# Editing a minibinder against a Lachnospiraceae anti-sigma F factor antagonist

Target, the anti-sigma F factor antagonist from Lachnospiraceae: MQLNFDKVNNILIVSIEGEIDHHTAEEIRTRIEDEFYSLNVKNMIFDFSKVTFMDSSGIGMVIGRYKYVKNFGGKVVVAKVNETFDRIFKISGLYKIIKCYETLDEAVSAISGVIK

Starting binder: SMSPEELVKEMIKEGKGFLIVFYAQYRGKLSSETASKLKRAVLKGDIKAQEAILQKIADKDPDLLRDFLAD

A model of the two together, with the target as the first chain:
Amino acid sequence: MQLNFDKVNNILIVSIEGEIDHHTAEEIRTRIEDEFYSLNVKNMIFDFSKVTFMDSSGIGMVIGRYKYVKNFGGKVVVAKVNETFDRIFKISGLYKIIKCYETLDEAVSAISGVIK
Amino acid sequence: SMSPEELVKEMIKEGKGFLIVFYAQYRGKLSSETASKLKRAVLKGDIKAQEAILQKIADKDPDLLRDFLAD
């Protein structure tokens, strides 16, 4: 499992590569919390384009980040979700609290409430 | 702010039963047996069973359910 962070304005972009299970989910949570504090961000985007496997622990971890970020008044969204994980997110109810976007640019725009 | 009872009813109305199962299990706050019972109640559309299980969760740990609902 590989984890990469990018910052766009007050948004932390979390790119996950590989498998999310109960061991890796805890590592992801811890590293996200460290980066979220150190970069003084408010919002979060998960990039799922390179996730190859996710169990119930992965879904729970994402829900946990939603509650965590909401306590700071921020938003969490997901991006680049393939058809397999899209179905899982629908069934789990994740989309009732977290919106999904096809691209990172769309996700950033949605969080930012782009002013043109 | 919602009472625990109002929170449970709203979560069922919004279809968030599975959401709680995944989160509560991840937090280590829900046994596999209770999680399975809640999942089955959601799949069957058994509102009464969902209310009973969710009410017990809300009574023990209302923070677990806090902030899942839209404003």

Every structure and outcome here was computed, and none rests on a binding measurement.

## Trial 1: Y23L

The predicted consequence of Y23L for complex formation was a large loss. Y23, on the binder's second helix, had rested against target I63, G64 and K67. With leucine, no reliable pose emerged. Glycine leaves room on a helix surface for a flat ring, which leucine probably could not replace.

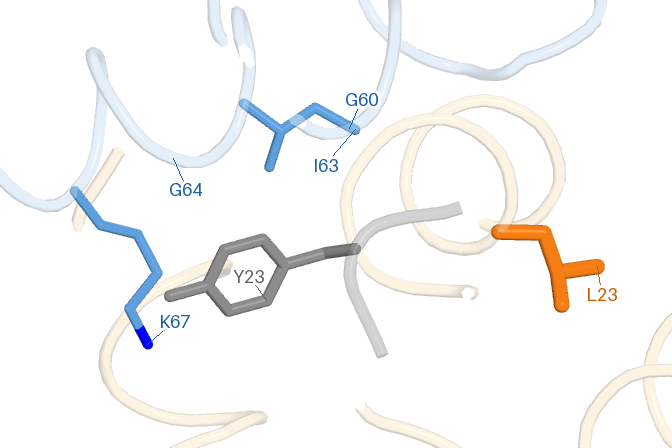
Y23L overlaid on the earlier pose, with the old side chain gray, the new one orange and target G60, I63, G64 and K67 blue. Throughout, dashed lines are the polar contacts of just the one model drawn; the discussion ignores those that don't recur across predictions.

## Trial 2: L19E

The L19E substitution was predicted to reduce affinity sharply. Binder L19, also on helix 2, had contacted target I63 and I97 and shared a backbone hydrogen bond with target S92. The variant could not be placed confidently, plausibly because a carboxylate is costly to bury between isoleucines.

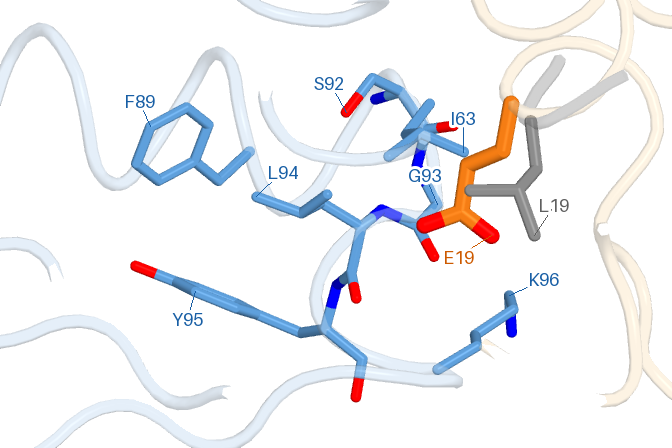
L19E overlaid on the earlier pose, near target I63, S92, G93 and L94.

## Trial 3: E14M, Y23A and R66I

With E14M, Y23A and R66I together, modelled binding deteriorated badly. Binder E14 (helix 1) and R66 (helix 5) had made backbone hydrogen bonds to target K96 and K67, respectively. No dependable complex remained. Losing the Y23 ring is a likely cause, though it was not isolated here.

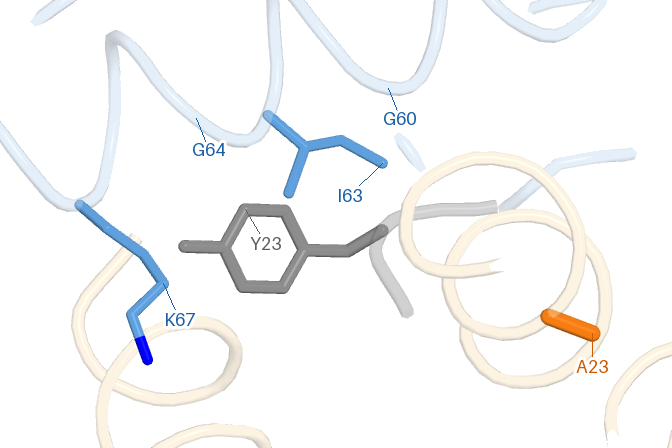
Y23A overlaid on the earlier pose, beside target I63, G64 and K67.

## Trial 4: K16Q, Y23R and D67N

For K16Q, Y23R and D67N, the computed verdict was strongly unfavorable. Binder K16 had leaned on target K96, and binder D67 had made a backbone hydrogen bond to target K70. Again the pose was uncertain. Arginine would bring positive charge near target K67, but any of the edits could have contributed.

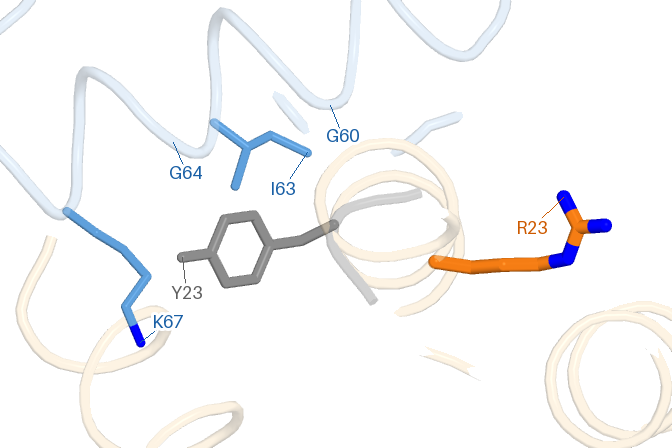
Y23R overlaid on the earlier pose, beside target I63, G64 and K67.

## Trial 5: F18L

F18L was predicted to make the binder hold the target better, and it started a new working design. On helix 2, leucine kept phenylalanine's contacts with target I91 and S92, while neighboring binder L19 gained target G93. The smaller side chain may have let the helix settle more snugly.

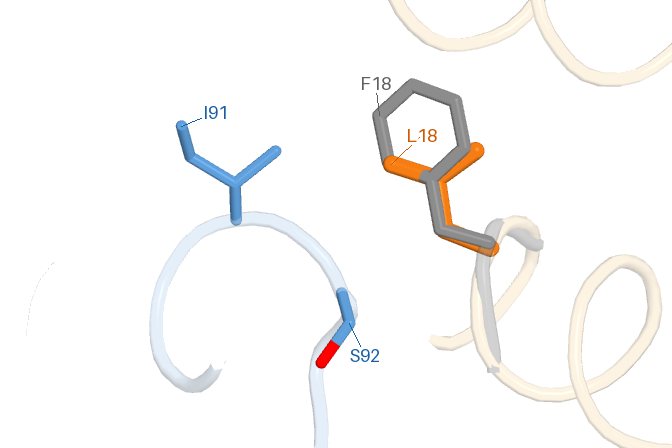
F18L beside target I91 and S92.

## Trial 6: F22Y

F22Y brought a gain in modelled complex formation and was carried forward. Both rings lay against target S56, I59 and S92, and binder L19 lost its backbone hydrogen bond to target S92. A hydroxyl may suit these serine-rich surroundings, but no new bond appeared to explain the gain.

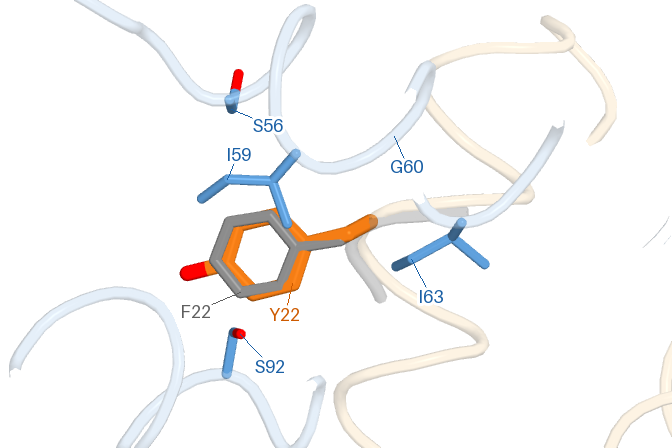
F22Y among target S56, I59, G60, I63 and S92.

## Trial 7: L65F

The L65F substitution enhanced predicted affinity and joined the working design. On helix 5, leucine had no steady target contact, and phenylalanine only grazed target K67. Nearby, binder R66 gained a backbone hydrogen bond to target K67. Binder D67 gave up its packing and salt bridge with that lysine, gaining packing on target K70 and a backbone hydrogen bond to target Y66. The benefit was probably indirect, through the seating of this helix.

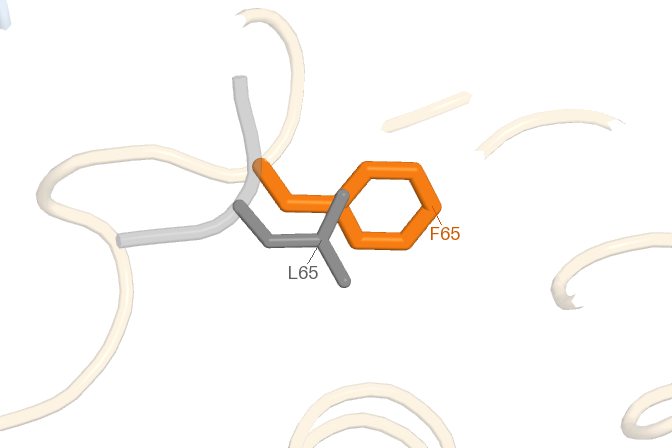
L65F, with no target residue close enough to be drawn.

## Trial 8: Y26D

Relative to the working design, predicted binding fell steeply with Y26D. The tyrosine, on helix 2, had covered target G60 and M61, whereas aspartate reached only G60. Binder L43 picked up target I91, but binder Y23 lost target G64 and helix 5 shed two backbone hydrogen bonds while gaining one. The ring's packing seems to have gone without adequate compensation.

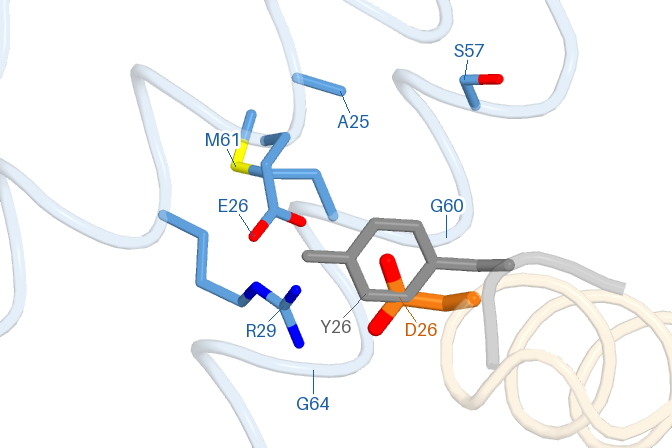
Y26D near target R29, G60 and M61.

## Trial 9: A24Q, Y26D and I47E

Looking at A24Q, Y26D and I47E together, the predicted verdict was favorable, and all three entered the working design. This time binder D26 formed a salt bridge with target R29 while still touching G60. Binder Q25 gained a hydrogen bond to target S56, and binder L43, on helix 3, packed against target I91. Binder D67 traded backbone hydrogen bonds for a salt bridge with target K67, and binder R66 lost its backbone bond.

Neither position 24 (helix 2) nor 47 (helix 4) steadily touched the target, before or after. Since Y26D alone had fared poorly, one or both companion edits mattered, perhaps by positioning the aspartate to meet the arginine.

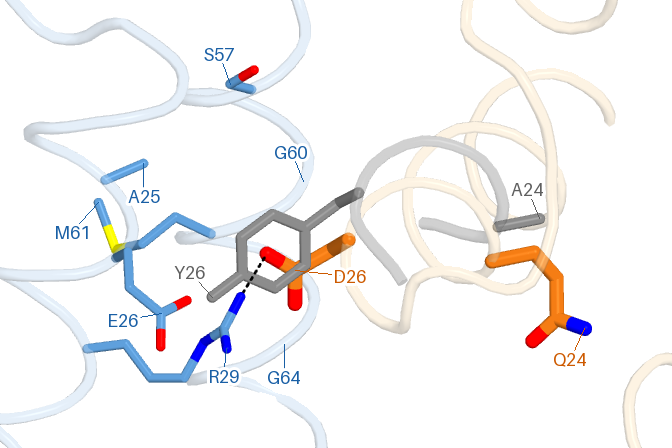
Y26D and A24Q, with target R29, S57, G60 and M61.

## Trial 10: L18Y, L19K and Y22F

L18Y, L19K and Y22F made the binder engage the target far worse in the prediction. No trustworthy pose survived. Binder L19 had by now been nestled among target I63, G93, L94 and I97, an unwelcoming place for lysine's charge. Position 18 also regained a ring and position 22 lost its hydroxyl, so the blame cannot be apportioned.

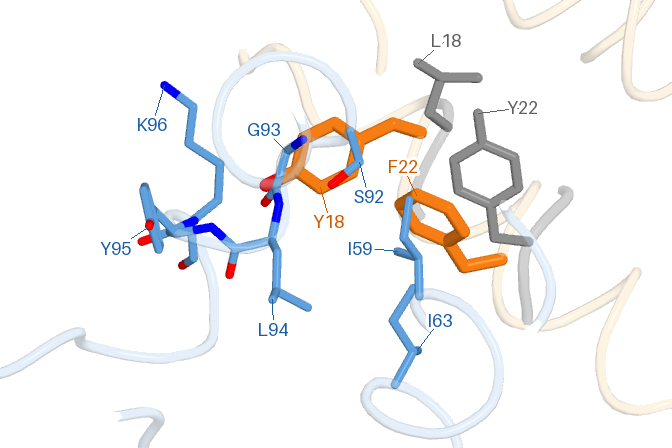
Y22F and L18Y overlaid on the earlier pose, near target I59, I63 and S92.

## Trial 11: L18V

The computed consequence of L18V was a large loss in binding. Valine kept target S92 but no longer reached I91. Binder Y22 gained target I63, while binder Q25 lost its bond to target S56. Valine was apparently too short for this spot.

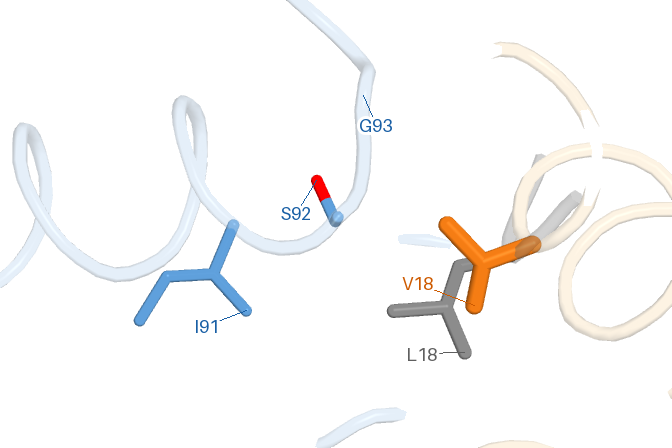
L18V beside target I91, S92 and G93.

## Trial 12: L18F

Restoring phenylalanine with L18F greatly reduced predicted affinity. The ring touched target I91 and S92 just as leucine had, but the binder lost the contacts of L43 with target I91, Q25 with target S56 and D71 with target K67. Together with valine, this suggested a narrow size preference centered on leucine.

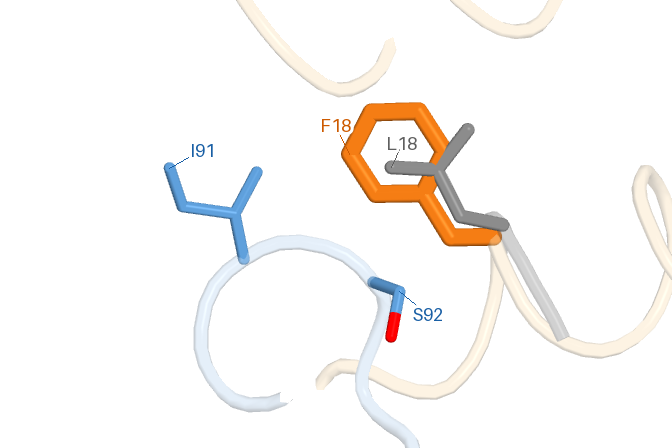
L18F beside target I91 and S92.

## Trial 13: D26E

With D26E, modelled binding deteriorated severely. Glutamate still touched target G60, but the salt bridge to target R29 disappeared, as did the target contacts of binder Q25 and L43. The charge was unchanged, so the extra methylene probably misplaced the carboxylate.

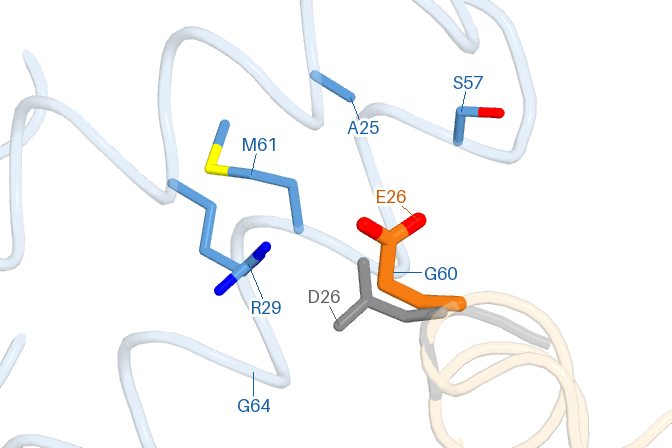
D26E near target R29, G60 and M61.

## Trial 14: L19Q

For L19Q, the predicted verdict was heavily unfavorable. Glutamine kept target I63, G93 and I97 and even added hydrogen bonds to the backbone of target S92 and G93. However, it lost target L94, and binder D71 stopped packing on target K70. Polar bonds seemingly could not repay the loss of leucine's hydrophobic fit.

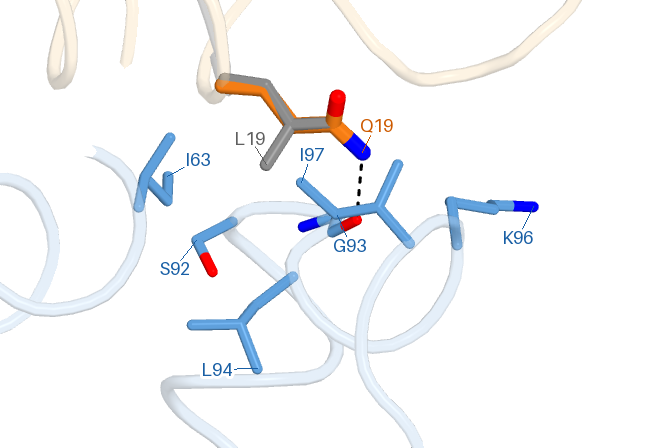
L19Q among target I63, S92, G93, L94 and I97.

## Trial 15: Y23F

Y23F was expected to leave the binder holding the target much more weakly. Phenylalanine retained the packing on target I63, G64 and K67, and binder F68 gained target I97. Yet binder Q25 and L43 lost their contacts, and binder D67 exchanged its salt bridge with target K70 for a backbone hydrogen bond. A ring alone was apparently insufficient, although the contacts revealed no partner for the tyrosine hydroxyl.

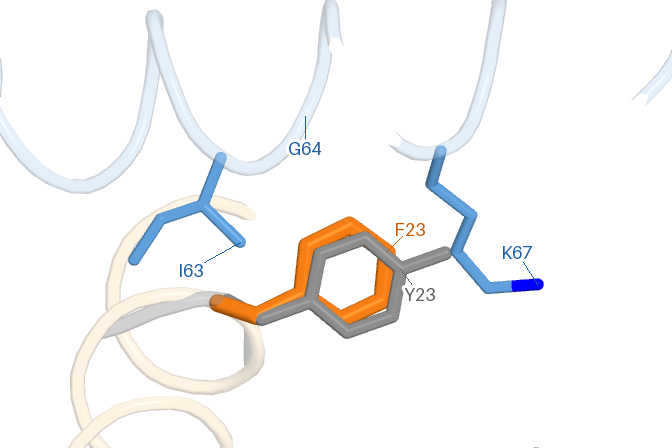
Y23F against target I63, G64 and K67.

## Trial 16: L19I

L19I caused a large loss in predicted complex formation. Like glutamine, isoleucine contacted target I63, G93 and I97 but missed L94. Binder K16 and D67 gained contacts, but binder L18 and L43 both let go of target I91, and binder Q25 of target S56. Branching closer to the backbone probably spoiled a fit that needed leucine's shape as well as its hydrophobicity.

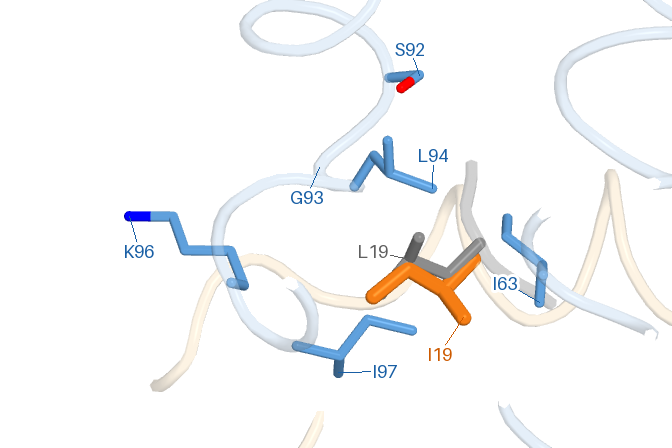
L19I among target I63, G93, L94 and I97.

## What the target wants from a binder

The best design was the one from trial 9, carrying F18L, F22Y, A24Q, Y26D, I47E and L65F. It had a confidently modelled interface and was predicted to bind far better than the start.

Final binder: SMSPEELVKEMIKEGKGLLIVYYQQDRGKLSSETASKLKRAVLKGDEKAQEAILQKIADKDPDLFRDFLAD

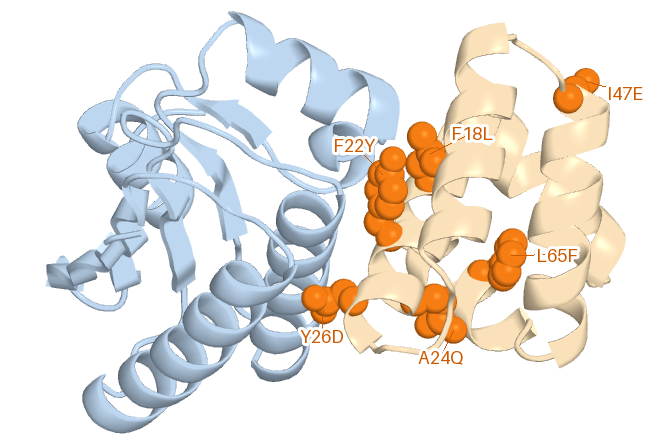
The final complex, with the target pale blue, the binder pale orange and the side chains that differ from the start as orange spheres.

The predictions favor an interface carried by binder helix 2. They favor leucine at 18 against target I91 and S92, and leucine at 19 reaching target I63, G93, L94 and I97. Tyrosine did best both at 22, over target S56, I59 and S92, and at 23, over target I63, G64 and K67.

At the edge, they favor binder Q25 bonded to target S56 and D26 paired with target R29, though the aspartate succeeded only alongside A24Q and I47E. In the best model, binder L43 supported the contact with target I91, F68 lay against target I63 and K67, and the acidic D67 and D71 met target K67 and K70. Phenylalanine was preferred at 65 despite little direct contact.

The predictions disfavor polar or charged side chains at binder position 19, and removal of the ring or hydroxyl at 23. Even conservative swaps were costly: valine or phenylalanine at 18, isoleucine at 19 and glutamate at 26.